Substitutions in a minibinder for a Neurospora cell wall protein

The binder covers a largely helical surface of a Neurospora cell wall protein, where nonpolar side chains lie among polar and charged ones.

Target sequence: MRFSLISAIATLGSVVMAQPVVRSVTSPQVCDSLKVLKEKAQKLQVSCQGTEWGAHSIITSHEAFSILSGNNELLLAGGQTLSDLEGTNPFTAEECTTITDSFKEFSAAQKVYLDLLAAKSVVLTKAPVSTVGPSVAVSLTNLKDVFTKLDTKLVSLCASKAEELTSEAKTFEATLDSAISKFGPVGKIIPPN

Starting binder: VKEEFEFLKNLVKLFRELKENGVFSSEERMKKTKEVYKKFLEDFLKENPEYKKEVEKLLRELD

Modelled complex:
């Protein structure tokens, strides 16, 4: 009985001591990071739903500034999540379930944001400054790069959920590609309909 | 205008943080992002010439 308790503590200590992993992140910390990403995507949804163009803005709308800033904050948070996962050992099947659920919540919020942003492409590419469209396209391309790496990293750490994570990322990346096409070099001037 | 300049300051700050934290997937991605933000600052300056000193500072910070 006493040895079983000490053995369990020593086993946890051994896992912790095998533990460049514990020093890096735990599964609750990964889920919290994914929740931060979700919350930043939800803030971007609100920015896309704004009705005020900065009427005194000669350069661009307040919405365009909010979108560019929010994308960069999302990029930074995504990069920090990736960095936190460096040196992390694979998660257990139970941990991977909660991580995958959190990633799907972020992915869903991001897809809603990207659909709203794509619907605003005509307004944003007609802003007084011709660089708004290219700036959004570059920002979304950087987001695609970071979240492709994040998904690849999560797949490597969560073998039990690899197919589900890969499938989720595929639809998420398709949504990104669709949004990028609305702002990218091919449509540097998007015709009014 | 002053609110718009604060947004540009924040974009430059975030660009520097992205660069320092190795978030850009390649040198090409970083340079393209820098290029579009430089153009953004230059267009702001054309419309707001009174911000010349402030914009020139941000252009240096972008490098």

The binder's first helix runs along target Phe65, Leu68 and Leu76. A loop and its second helix face target Val138, Asn142 and Asp145. All structures and changes in binding here come from computation, not experiment. Each variant is compared with the parent, the best design so far.

1. Problem: For predicted binding, is F40W an upgrade or a downgrade? Solution: An upgrade, and the new parent. In the binder's second helix, Phe40 touches target Ile59, Leu68 and Val132. Tryptophan gives up Ile59 but adds Phe65, Val129, Thr131 and Ser135, so its larger ring probably covers this mostly nonpolar patch better.

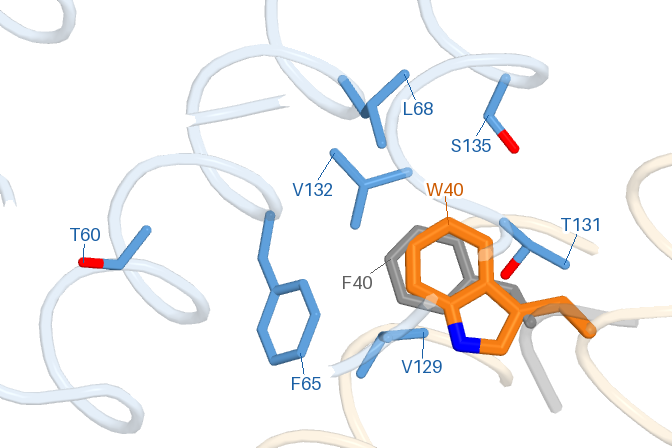
F40W, old side chain gray and new orange, with target residues including Phe65, Leu68 and Val132 in blue. Each close-up shows one of several predicted models, with close polar atoms joined by dashes; a bond that most other predictions lack is treated as absent in the text.

2. Problem: Does R29L improve predicted recognition of the target? Solution: No, recognition worsens. Arg29, in the binder's second helix, rests against target Thr141 and forms a salt bridge with Asp145. Leucine still touches Asp145 but cannot pair with its charge, a likely reason for the loss.

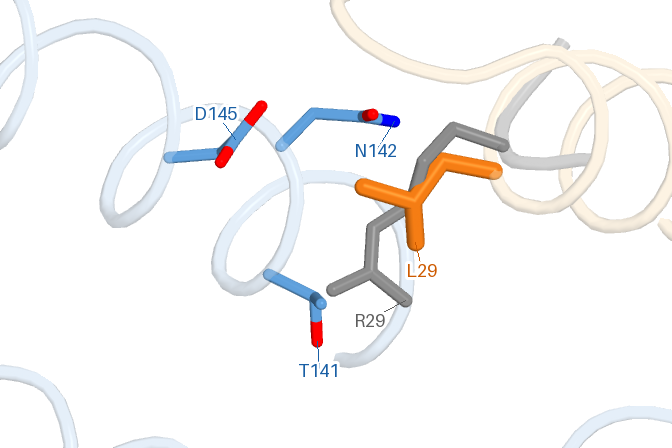
R29L with target Thr141, Asn142 and Asp145.

3. Problem: Is L14M+V36T predicted to help or hurt? Solution: It helps and becomes the parent. In the first helix, flexible Met14 trades leucine's contacts with target Ser69 and Glu73 for nonpolar Phe65 and Leu68, and adds a backbone hydrogen bond to Asn72. In the second, Thr36 loses valine's hold on target Pro134 and Ser135. The binder also shifts, and neither substitution can be credited alone.

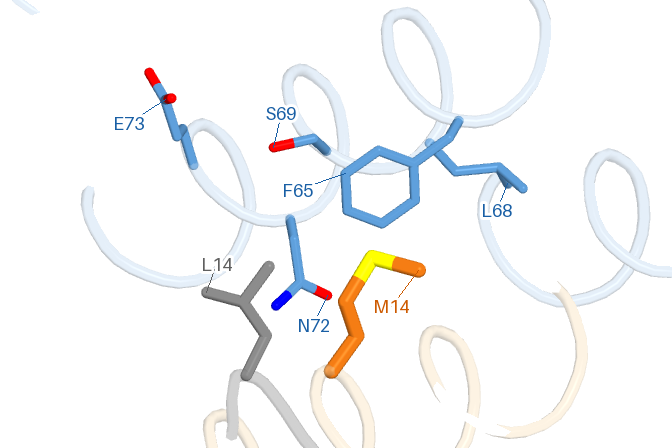
L14M with target Phe65, Leu68, Ser69, Asn72 and Glu73.

4. Problem: Is N10G a predicted upgrade or downgrade? Solution: Neither; a sideways move, so the parent stays. Asn10 in the binder's first helix leans on target Phe65, which glycine only grazes. That contact apparently matters little.

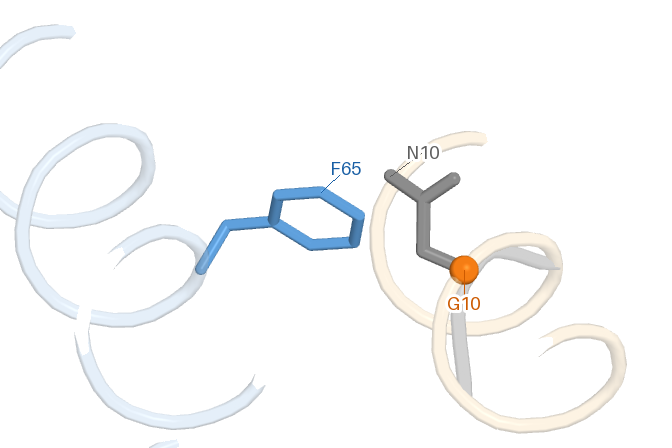
N10G with target Phe65.

5. Problem: Does L18N+S25T confer better predicted recognition? Solution: No, it worsens. Leu18, in the binder's first helix, nestles against target Asn72, Leu75 and Leu76; asparagine offers only a hydrogen bond to Asn72. In the loop, Thr25 keeps serine's hydrogen bonds and adds one to target Lys149. Losing the leucine contacts may outweigh that gain, though the substitutions are not tested separately.

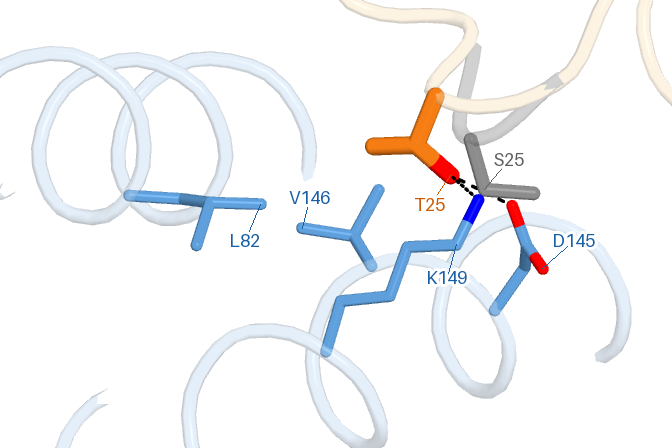
S25T with target Asp145, Val146 and Lys149.

6. Problem: In the prediction, does F7I+N10A+M14L+S25A help or hurt? Solution: Neither, and the parent stays. In the first helix, Ile7 loses phenylalanine's contacts with target Leu68, Thr131 and Ser135 but reaches Phe65. Ala10 still touches Phe65, while Leu14 exchanges it for Ser69. Ala25 trades a hydrogen bond to target Asp145 for contact with Val146. Gains and losses may cancel.

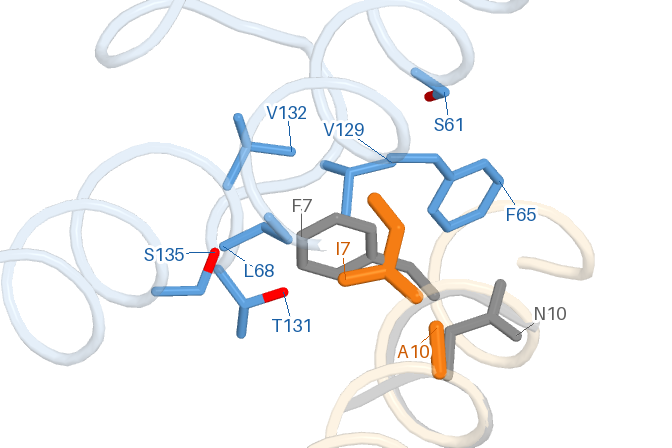
F7I+N10A with target Phe65, Leu68, Val129 and Val132.

7. Problem: For predicted binding, is K9A+S25A+K32E+K53D an upgrade or a downgrade? Solution: An upgrade, carried forward whole. Ala25 gives up serine's hydrogen bond to target Asp145 but fits against Asp145, Val146 and Lys149. Binder positions 9, 32 and 53, one in each helix, make no lasting target contact before or after, although the binder becomes more negative. Variant 6 includes S25A without a gain, so the cause remains uncertain.

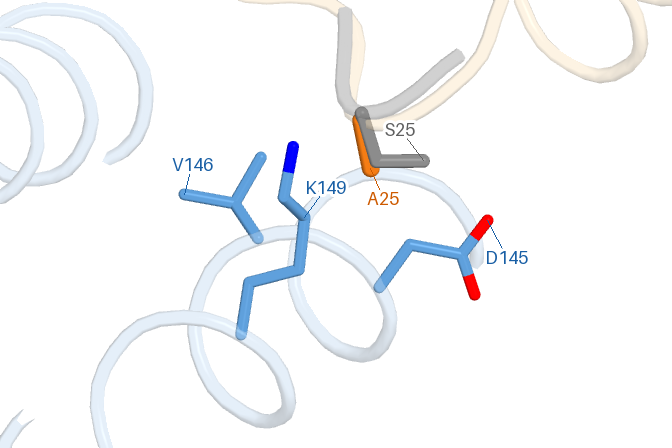
S25A with target Asp145, Val146 and Lys149.

8. Problem: Does R29Q improve predicted recognition? Solution: No, it worsens. Glutamine hydrogen-bonds to target Asn142 and Asp145 but lacks arginine's salt bridge and its contact with Thr141. Binder Glu3 also lets go of target Ser61 and Val129. Neutral hydrogen bonds seem a poor replacement for the charge pair.

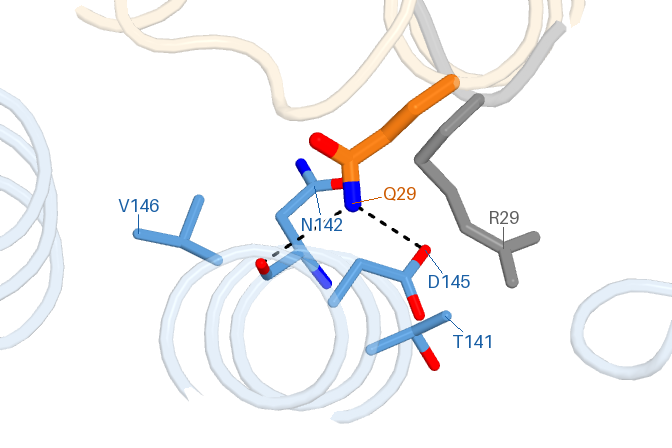
R29Q with target Thr141, Asn142 and Asp145.

9. Problem: Is A25G+K39V expected to help or hurt? Solution: It hurts badly. Without alanine's methyl group, Gly25 only skims target Asp145 and Lys149 and loses the backbone hydrogen bond to the latter. In the second helix, Val39 meets target Thr131 where lysine met Ile189, and the binder repositions. Glycine may loosen the loop, but either substitution could be responsible.

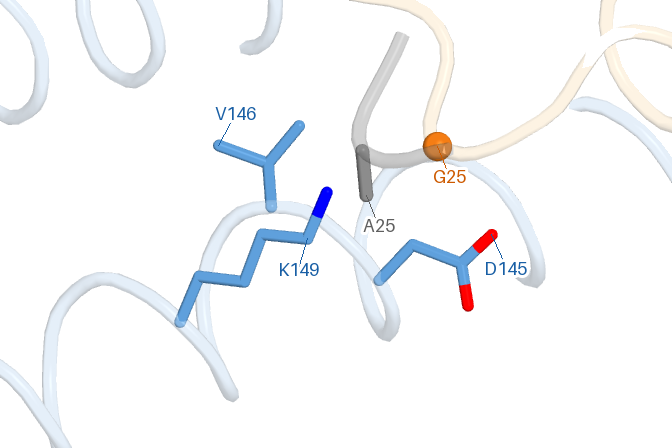
A25G with target Asp145, Val146 and Lys149.

10. Problem: Is N21S+F24H+A25L+R29Q a predicted upgrade or downgrade? Solution: A downgrade. Ser21, ending the first helix, nearly loses target Leu76. In the loop, His24 leaves target Asn142 for Leu82 and takes over the backbone bond to Lys149, while bulkier Leu25 reaches Asn142. Gln29 again lacks the salt bridge, which may be explanation enough, since R29Q hurts alone.

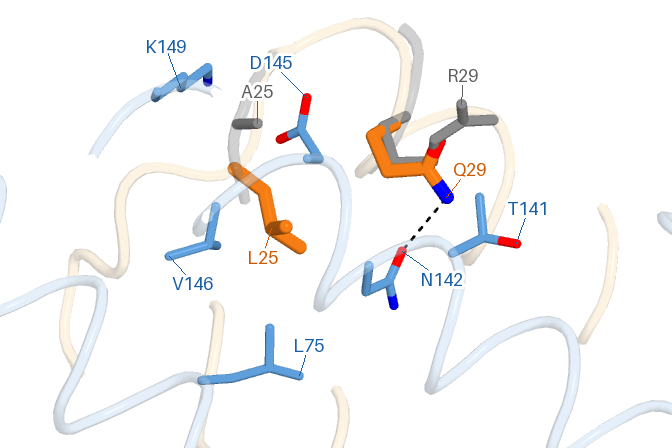
A25L+R29Q with target Asn142, Asp145, Val146 and Lys149.

11. Problem: Does E4Y+M14F+A25S+E47L confer better predicted recognition? Solution: No, it worsens sharply. In the first helix, Tyr4 adds target Thr131 and Pro192 to its Val129 contact, and Phe14 adds Ser69. Ser25 regains its hydrogen bond to target Asp145 but loses Val146. Leu47, in the second helix, brushes target Pro191, whereas glutamate had no partner. These contacts do not explain so large a drop.

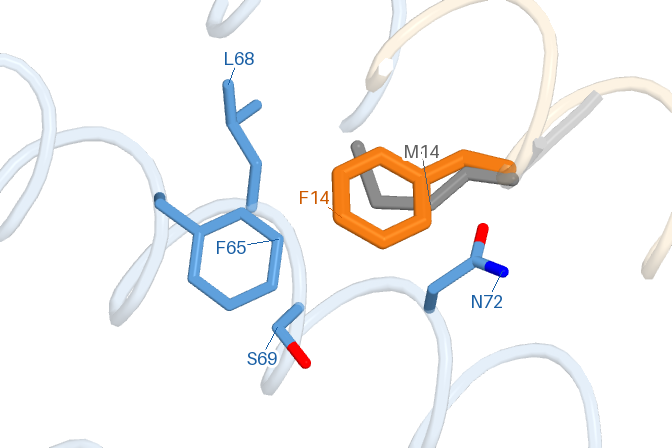
M14F with target Phe65, Leu68, Ser69 and Asn72.

12. Problem: In the prediction, does E4Q+L8F+V23I+R29H help or hurt? Solution: It hurts greatly. In the first helix, Gln4 loosens from target Val129 while Phe8 settles onto Thr131. Loop residue Ile23 loses target Gly79. His29 hydrogen-bonds to target Val138 and Asn142 but abandons Asp145, making the missing salt bridge one suspect.

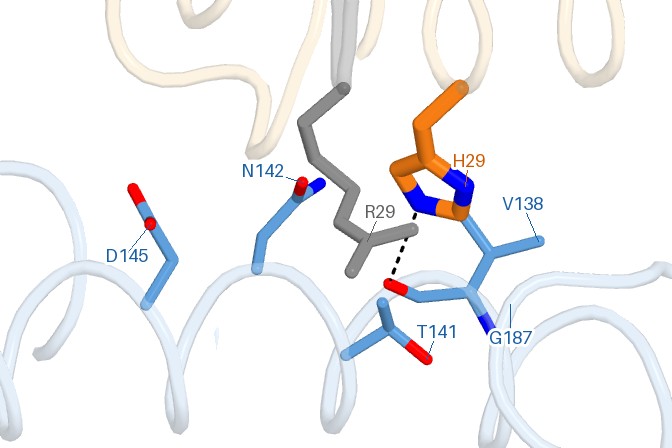
R29H with target Val138, Thr141, Asn142 and Asp145.

13. Problem: For predicted binding, is M14H an upgrade or a downgrade? Solution: Neither, so methionine stays. Histidine keeps the contacts with target Phe65, Leu68 and Asn72 and adds a hydrogen bond to Ser69. That bond may merely repay the cost of taking a polar ring out of water.

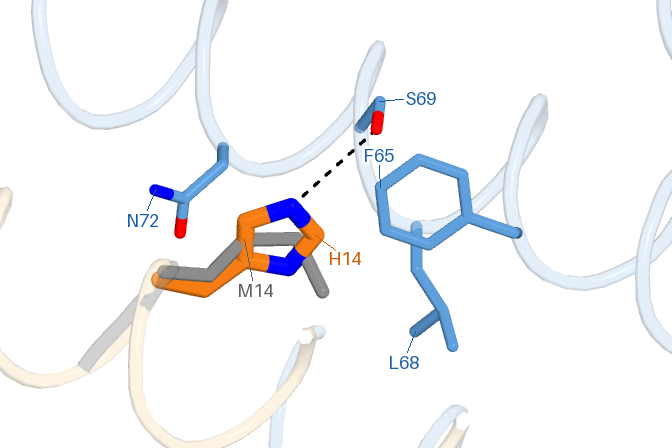
M14H with target Phe65, Leu68, Ser69 and Asn72.

14. Problem: Does E4Y+F7D+E35K+D43F improve predicted recognition? Solution: No, it falls steeply. Binder Phe7 covers a patch including target Leu68, Val129 and Val132; aspartate leaves it for His62 and Phe65 as the binder moves. Tyr4 goes from target Val129 to Ile58 and Phe65. In the second helix, Lys35 loses a faint touch on target Ile189, and Phe43 gains Val129. A charge plausibly suits Phe7's nonpolar site poorly, though F7D is not tested alone.

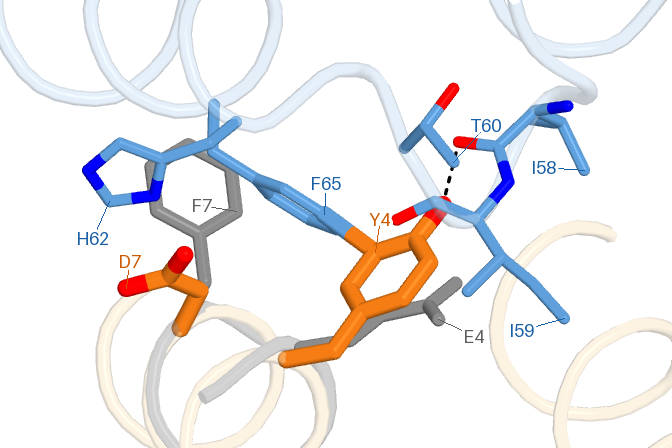
F7D+E4Y, with the old binder overlaid on the new pose, beside target Ile58, His62 and Phe65.

15. Problem: Is F24L+W40M+D43L+E47S predicted to help or hurt? Solution: It hurts severely. Leu24 keeps the contact with target Asn142, and binder position 47 stays clear of the interface. Met40 retains target Thr131 and Pro134 but trades Ser135 for Ile189, which Leu43 also reaches. Losing tryptophan's broad ring may contribute, but the four effects cannot be separated.

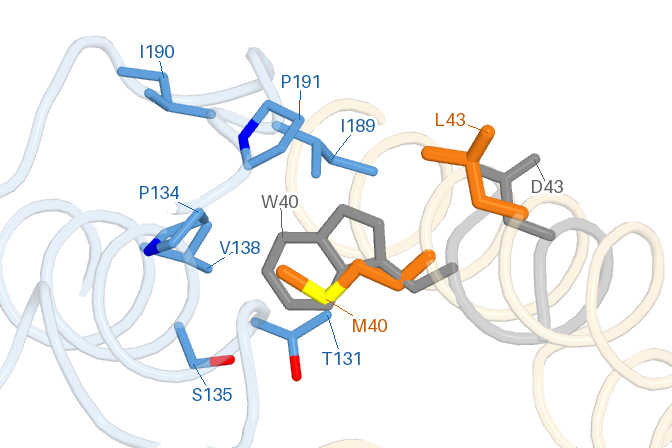
W40M+D43L with target Thr131, Pro134, Ser135 and Ile189.

16. Problem: Is R29H alone a predicted upgrade or downgrade? Solution: A large downgrade. Histidine still touches target Thr141 and hydrogen-bonds to Asn142, but, shorter than arginine and mostly neutral, it forms no salt bridge with Asp145. Binder Met14 and Thr33 also lose hydrogen bonds. This substitution could by itself account for variant 12.

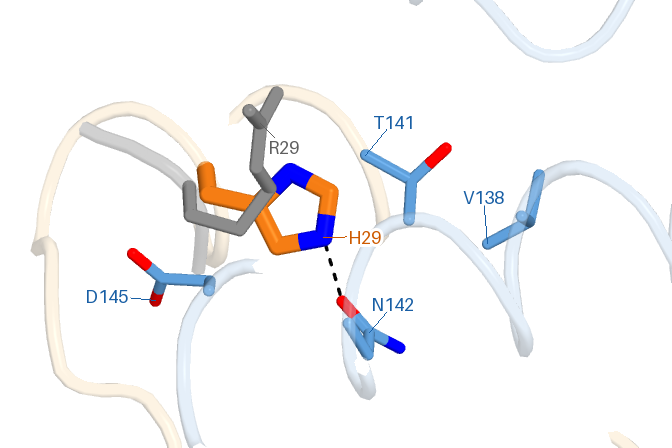
R29H with target Val138, Thr141, Asn142 and Asp145.

The best design is variant 7, which carries K9A+L14M+S25A+K32E+V36T+W40's precursor change F40W+K53D. It is predicted to bind far better than the start, with a confidently modelled interface.

Final binder: VKEEFEFLANLVKMFRELKENGVFASEERMKETKETYKKWLEDFLKENPEYKDEVEKLLRELD

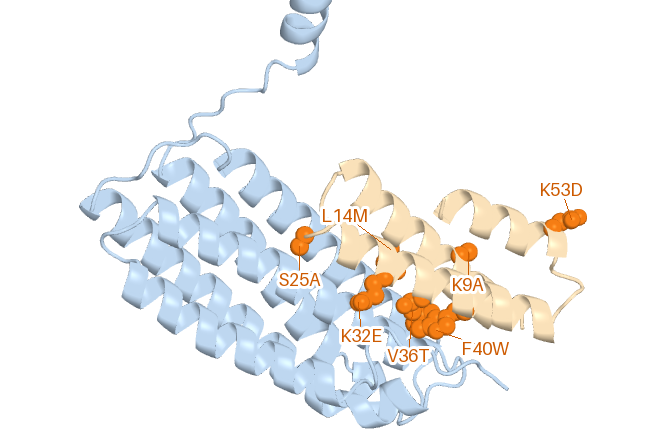
The final complex, target pale blue and binder pale orange, with side chains that differ from the start as orange spheres.

The predictions most clearly favor arginine at binder position 29, paired with target Asp145; leucine, glutamine and histidine all do worse. They also favor tryptophan at 40, which ends up against target Thr131, Pro134 and Ser135.

On weaker evidence from combined substitutions, they favor a nonpolar side chain at binder position 7 against target Val129 and Val132, leucine at 18 against Leu75 and Leu76, and alanine at 25 beside Val146 and Lys149. Position 14 accepts methionine or histidine against target Phe65, Leu68 and Asn72, and position 10 needs no side chain.

The predictions argue against breaking the salt bridge and, more tentatively, against a charge at 7, glycine at 25 or a slimmer residue at 40. Extra hydrogen bonds alone do not ensure better predicted binding to this target.